# Mutating a minibinder against an EF-hand domain pair

The target is an EF-hand domain pair from Hexamita inflata.

Target sequence: MYPKEYEQYIDTQPTCEPSMLQLPESMLRKWYSQLNSNQPVTAQMFSLLRLDFPFVSPALFNKCLSLMTSPMDFTLFSHYATILDQSLNCSEQFVLFSILDTTNSNSISIDQFTLFLSALKVETENENCRNVIDFFARNGELEFEDFENVVNQIENYQT

Starting binder: SSLSDKQADKLLDIIEQAIKDGDVEQVMAILDRFGEKLKKSSKAKRFEKVLAQAEVFIQAQNQ

Backbone model:
């Protein structure tokens, strides 16, 4: 259940790497106005769009929802919808990083990474996890490559 | 306009999982939107197998 403009957009979308291409604003405005009744959109309201992104696995969609902890104005809503629209073209780690990157700055803070670990129920009290995060963070920030490195290091402790 | 091998496999994996989860709405949504592209993709043979499973699943839900 999505606007005709979205269907045309998808049919012409390149199949290569994650893109800076944005969804048409008119389509985003239609979705936002359907959910927004004088208040910012919540993650619960956003979940009503699940079937508008059927190519996002339920596991990934639910992980993304768990990271949407703040009410969404149109700018934040548009950021999330664009990320999910492009998810077929990118890795799950990139999708999750991009959801955390609420200012669309290509970096996240250590606090945002800690939120990610907590939301996914990863133990964060381990001093080794904190030391790995601090080692890869640059001035208290993680770019996507840093995010990947920390996630992969934490996963390696499981073996 | 065509699906890459990775995109087609990703979609087929999601359909298979949706069948296991009993999520008929997601199966139908993917088939409606990507069915023709999957038929024309390099994964058409795999798609025929998954589509047969999906059709049995959908019919079972409509009892």
């Amino acid at each position: 259940m999505y606007p005709k403009e979205y269907e045309q957009y998808i049919d012409t979308q390149p199949t290569c790497e994650p893109s800076m291409l944005q969804l048409p604003e008119s389509m985003l405005r239609k979705w936002y106005s359907q959910l927004n009744s004088n208040q910012p959109v919540t993650a619960q309201m956003f979940s009503l769009l699940r079937l508008d992104f059927p190519f996002v696995s339920p596991a990934l969609f639910n992980k993304c929802l768990s990271l949407m902890t703040s009410p969404m104005d149109f700018t934040l809503f548009s950021h999330y919808a664009t990320i999910l629209d492009q998810s077929l073209n990118c890795s799950e780690q990139f999708v999750l990083f991009s959801i955390l990157d609420t200012t669309n700055s290509n970096s996240i803070s250590i606090d945002q990474f800690t939120l990610f670990l907590s939301a996914l129920k990863v133990e964060t009290e381990n001093e080794n996890c904190r030391n790995v995060i601090d080692f890869f963070a640059r001035n208290g920030e993680l770019e996507f490559e840093d995010f990947e490195n920390v996630v992969n290091q934490i996963e390696n402790y499981q073996t | 306009s065509s699906l890459s091998d990775k995109q087609a496999d990703k979609l087929l994996d999601i359909i298979e999982q949706a069948i296991k989860d009993g999520d008929v709405e997601q199966v139908m949504a993917i088939l409606d939107r990507f069915g023709e592209k999957l038929k024309k993709s390099s994964k058409a043979k795999r798609f025929e197998k998954v589509l047969a499973q999906a059709e049995v699943f959908i019919q079972a839900q409509n009892q």

All structures and binding effects described here come from prediction, not measurement.

## Helix 2 and the loop before it

Q: Binder Arg33 hydrogen-bonds to the backbone of target Asp52 and packs on target Phe55. Suppose R33H is introduced: what happens to binding?

A: It is predicted to improve, and this candidate becomes the parent sequence, the design that subsequent mutations are made in and compared with. His33 only grazes target Leu21, Leu51, Asp52 and Pro54, but the binder shifts. Its Ser4 now hydrogen-bonds to target Glu17, and its Gln7 trades target Leu88 for Pro18 and Met20, while binder Lys10 and Ile14 each lose a contact. The shorter side chain may allow a better overall seating.

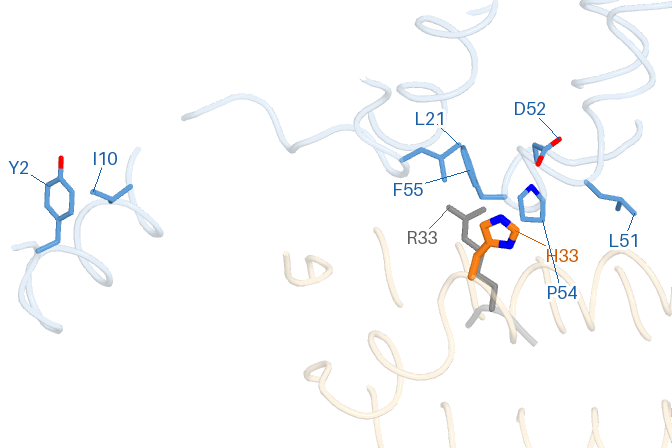
R33H with target Leu21, Leu51, Asp52, Pro54 and Phe55, showing the old side chain in gray, the new one in orange and target residues in blue. Only one of the repeated predictions is pictured each time, with dashes for its possible hydrogen bonds; the text follows the consensus of the predictions, so the two can differ.

Q: Binder Glu25 forms a salt bridge with target Arg50 and packs on Leu51, while binder Ile30 rests on target Pro54. Do E25A and I30L together leave binding unchanged?

A: No, predicted binding goes up, and both mutations join the parent sequence. Ala25 keeps target Leu51, Leu30 reaches target Phe55 as well as Pro54, and His33 settles onto that same proline. Binder positions 23 and 25 both lose their salt bridges to target Arg50. Added nonpolar packing plausibly outweighs those losses, though neither mutation can be credited alone.

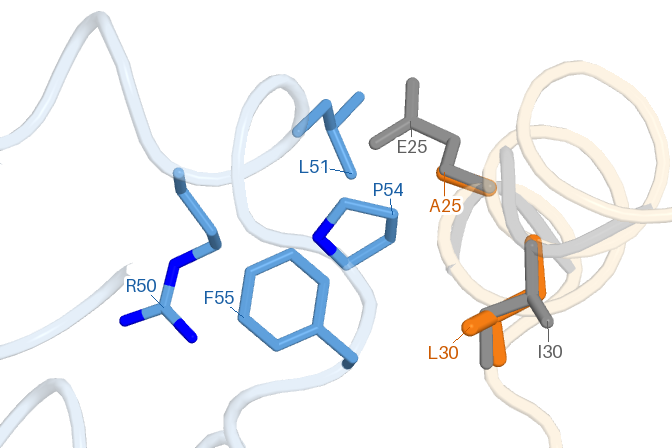
E25A and I30L with target Arg50, Leu51, Pro54 and Phe55.

Q: Asp23, in the binder's loop, just brushes target Pro58. Could D23K give a tighter hold?

A: No, the predicted hold is far looser, with no reliable binding arrangement. So faint a contact explains little, although a lysine might be repelled by target Arg50, the aspartate's former partner.

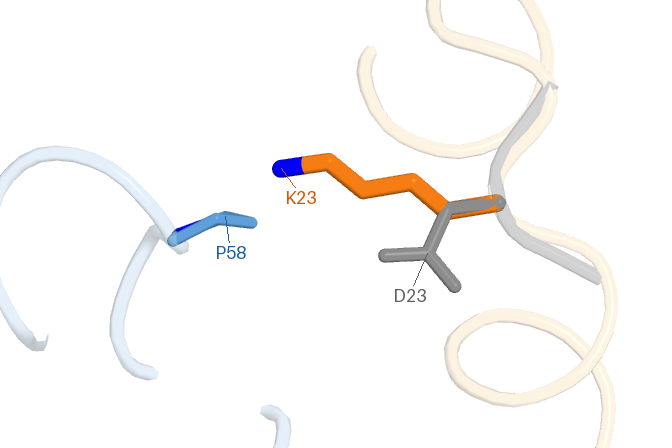
D23K laid onto the parent's pose, beside target Pro58.

Q: Binder Leu30 packs on target Pro54 and Phe55. Does L30V make a better or a worse binder?

A: A worse one, by prediction. Val30 keeps target Pro54 but loses Phe55. The binder shifts, regaining contacts around target Leu88 while giving up packing on Met20 and Leu51. Valine, like the original isoleucine, branches close to the backbone and seems to lack leucine's reach toward the aromatic ring.

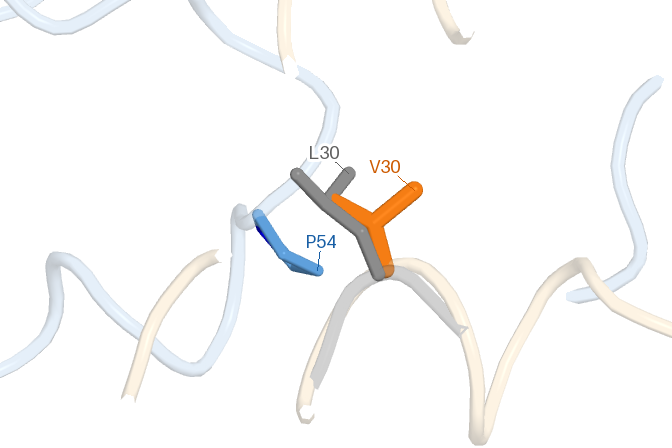
L30V beside target Pro54, with the old binder laid onto the new pose.

## The N-terminal region and its neighbors in helix 2

Q: Binder Ser4 hydrogen-bonds to target Glu17, and binder His33 packs on target Pro54. Where does a candidate with S4D and H33Y land relative to the parent sequence?

A: Far below it in predicted binding, with no trustworthy placement. Aspartate could repel target Glu17, and tyrosine could crowd the space histidine occupies. Either or both may be responsible.

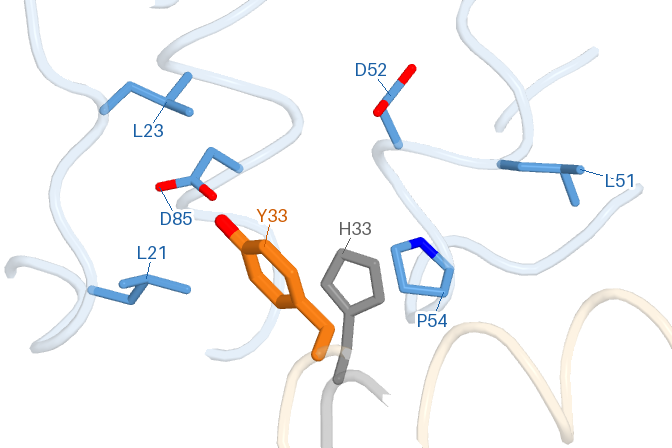
H33Y with target Leu21, Leu51, Asp52 and Pro54.

Q: Binder Gln7 hydrogen-bonds to the backbone of target Pro18 and packs on Met20. Binder Ala29 sits against target Leu51 and Pro54. Would Q7S with A29F bind better or worse than the parent sequence?

A: Much worse, according to the prediction, which finds no convincing complex. Serine may be too short to replace glutamine, and phenylalanine too large for a spot that suits a methyl group. The two effects cannot be separated.

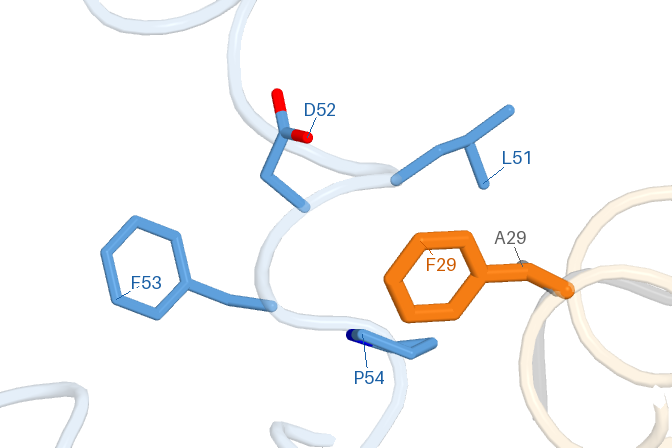
A29F laid onto the parent's pose, with target Leu51, Asp52, Phe53 and Pro54.

Q: Binder Ser4 bonds to target Glu17, while binder Lys10 packs on target Leu88 and hydrogen-bonds to its backbone. Suppose S4P and K10L are introduced: what follows?

A: Binding is expected to weaken sharply, and the binder's position becomes uncertain. Neither new side chain can donate a hydrogen bond, so the pair probably removes two polar anchors at once.

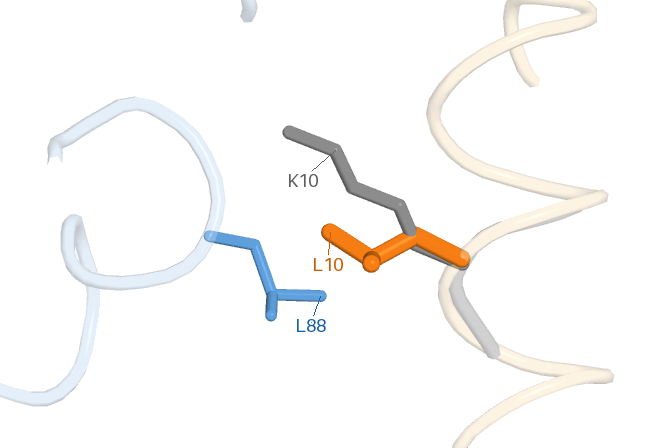
K10L laid onto the parent's pose, beside target Leu88.

Q: Binder Gln7 touches target Pro18 and Met20. Does Q7R alone leave binding unchanged?

A: No, predicted binding drops steeply, and no dependable pose emerges. Arginine can also donate hydrogen bonds, but it is longer and charged. This spot may need glutamine's particular length and neutral amide.

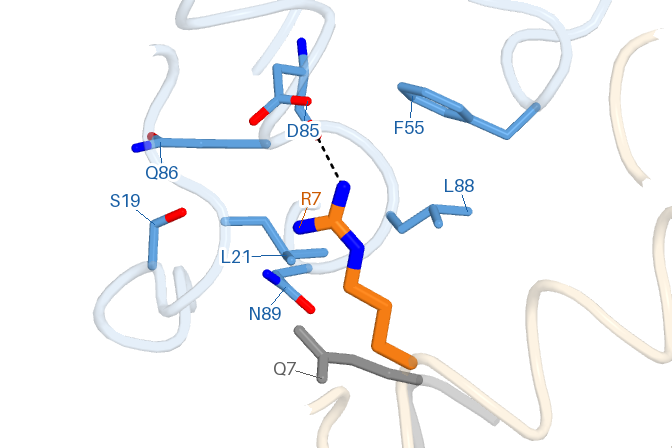
Q7R with target Ser19, Leu21, Phe55, Leu88 and Asn89.

## Farther along helix 2

Q: Binder Lys37 makes only glancing contact with target Met20. Could K37E tighten the hold?

A: No, the modelled hold is far looser, and Glu37 has no persistent partner on the target. The contacts do not explain so large a loss. Reversing the charge may be unfavorable against a target surface that includes Glu17 and Asp52.

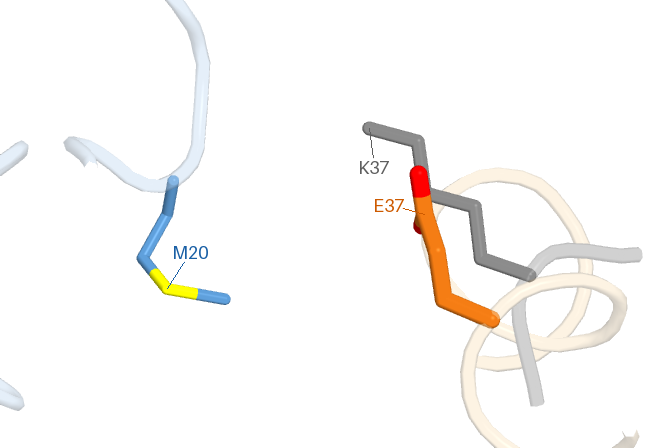
K37E beside target Met20.

Q: Binder Lys40 has no lasting contact with the target. Would you judge that K40N makes a better or a worse binder?

A: The prediction is a much worse binder, without a credible docking position. Again the contacts offer no explanation. Asparagine favors helices less than lysine does, so an effect on the binder's own structure is possible.

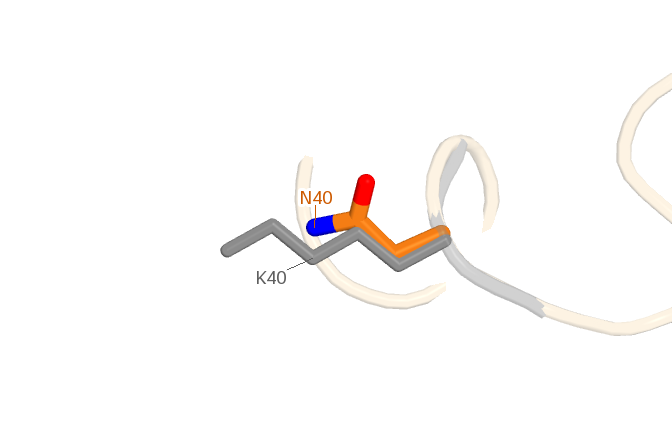
K40N laid onto the parent's pose, with no target residue close enough to draw.

## Contacts with target Glu17 to Met20, and with Leu51

Q: Binder Gln7 engages target Pro18 and Met20, and binder Ala25 packs on target Leu51. Where does a candidate with Q7I and A25F land?

A: Far below the parent sequence in predicted binding, with its placement unresolved. Isoleucine cannot make glutamine's hydrogen bond, and phenylalanine may crowd target Leu51. The blame could lie with either.

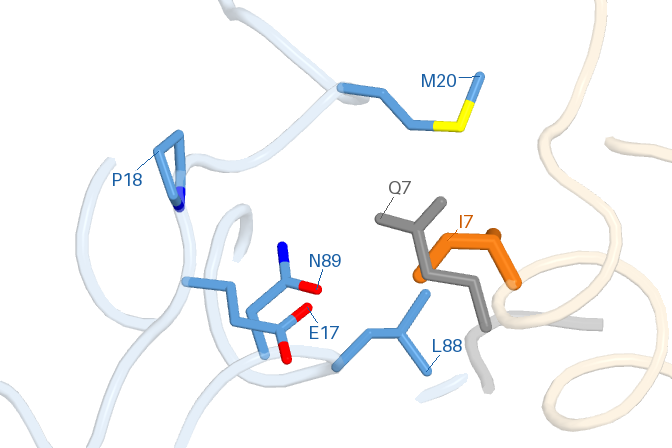
Q7I with target Glu17, Pro18, Met20, Leu88 and Asn89.

Q: Binder Ser4 donates a hydrogen bond to target Glu17. Would S4T bind better or worse than the parent sequence?

A: Worse, in the prediction. Thr4 keeps a hydroxyl but makes no stable contact with the target. Its extra methyl group may turn that hydroxyl away. Aspartate and proline, tried earlier in pairs, lack the hydroxyl altogether.

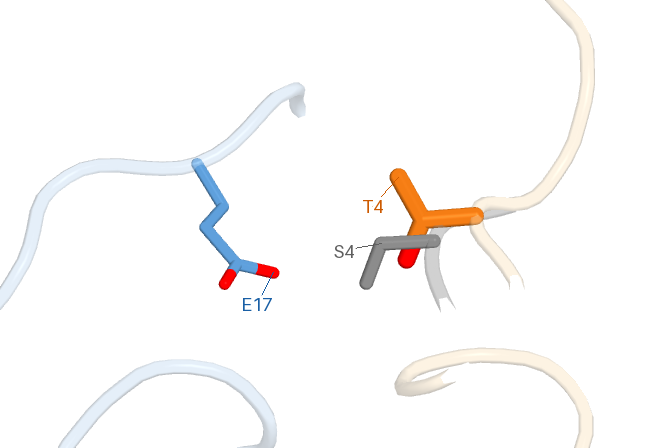
S4T beside target Glu17.

## Around target Pro54

Q: Binder Gln26 hydrogen-bonds to the backbone of target Pro54, and binder His33 packs on that proline. Suppose Q26V and H33N are introduced: what happens?

A: Binding would probably weaken greatly, as no well-defined complex is predicted. Valine has no side-chain donor, and asparagine lacks histidine's ring, so both contacts with target Pro54 may suffer.

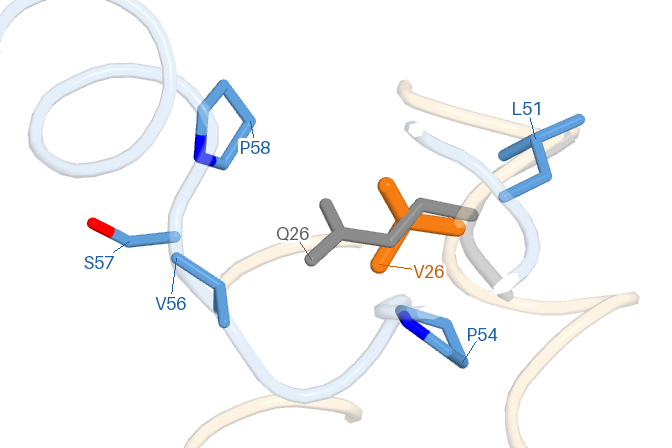
Q26V laid onto the parent's pose, with target Leu51, Pro54, Val56, Ser57 and Pro58.

Q: Binder Ala25 rests on target Leu51, and binder His33 on target Pro54. Do A25L and H33V leave binding unchanged?

A: No, computed binding falls a long way, and the pose is unreliable. Leucine may be too bulky at position 25, as phenylalanine may have been, while valine may be a poor substitute for a flat, polar ring. Neither is tested alone.

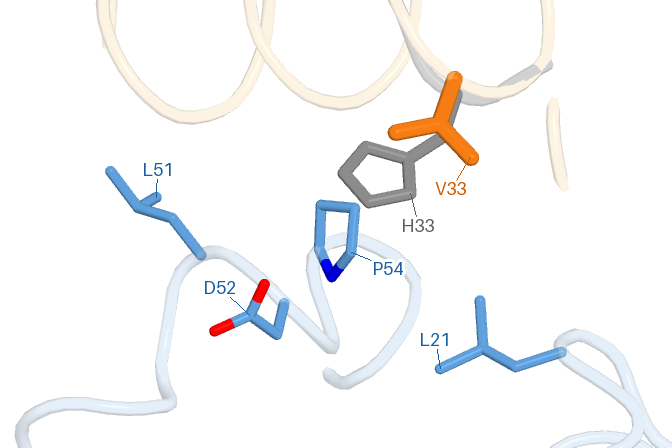
H33V laid onto the parent's pose, with target Leu21, Leu51, Asp52 and Pro54.

Q: Binder Gln26 bonds to the backbone of target Pro54. Could Q26R give a tighter hold?

A: Yes, a tighter hold is predicted, and this candidate becomes the parent sequence. Arg26 keeps the hydrogen bond and also packs on target Pro58. Its long chain apparently supplies both a donor and a packing surface, where valine offers no donor and little reach.

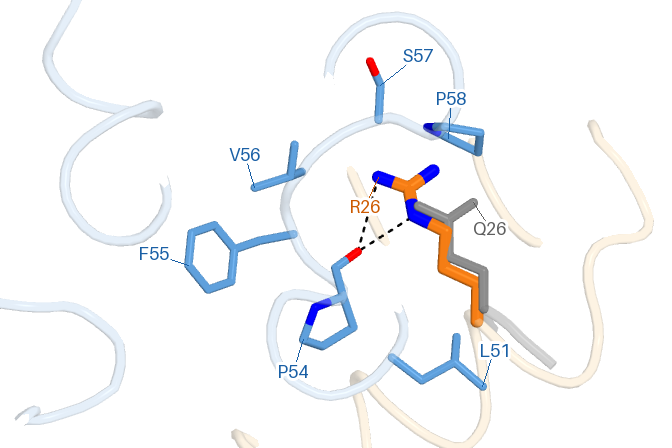
Q26R with target Leu51, Pro54, Phe55, Val56, Ser57 and Pro58.

Q: Binder His33 now packs on target Asp52 and Pro54. Does H33F make a better or a worse binder?

A: A far worse one, by prediction. Phe33 finds no consistent contact, and the binder moves, losing its packing on target Met20, Leu21 and Leu51. A ring alone is evidently not enough. Histidine's combination of compact size, flatness and polarity may be what counts, since none of the other residues tried here offers all three.

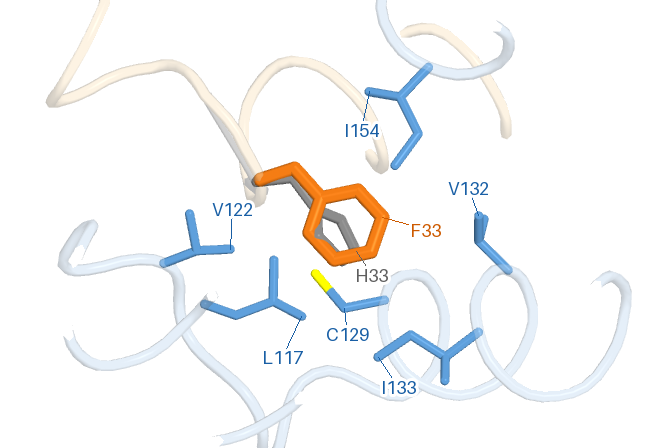
H33F with target Leu117, Val122, Cys129, Val132, Ile133 and Ile154, with the old binder laid onto the new pose.

## What this target wants from a binder

The best design carries E25A, Q26R, I30L and R33H. It is predicted to bind far better than the starting binder, through a confidently modelled interface.

Final binder: SSLSDKQADKLLDIIEQAIKDGDVARVMALLDHFGEKLKKSSKAKRFEKVLAQAEVFIQAQNQ

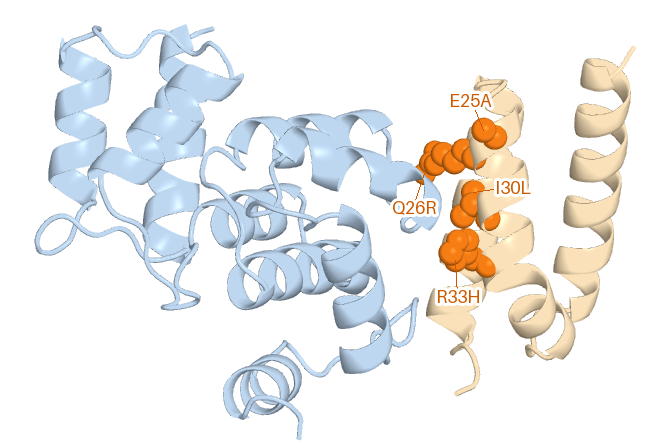
The whole final complex, with the target in pale blue, the binder in pale orange and side chains that differ from the start as orange spheres.

The predictions favor a helix 2 fitted closely around target Pro54 and Phe55. That means a long hydrogen-bond donor at binder position 26, leucine at 30 and histidine at 33. Binder Phe34, Leu11 and Ile14, never mutated, extend the nonpolar contact across target Met20, Leu21, Phe55 and Leu88.

Toward the binder's N-terminus, the predictions favor Ser4 for target Glu17 and Gln7 for target Pro18 and Met20. Binder Lys10, which bonds to the backbone of target Leu88, and the small alanines at 25 and 29 also look worth keeping, though they were only changed in pairs.

The predictions disfavor valine at binder position 30, phenylalanine at 33, threonine at 4 and arginine at 7. They also argue against treating binder Asp23, Lys37 and Lys40 as free positions, since the mutation tried at each is costly despite little or no direct contact.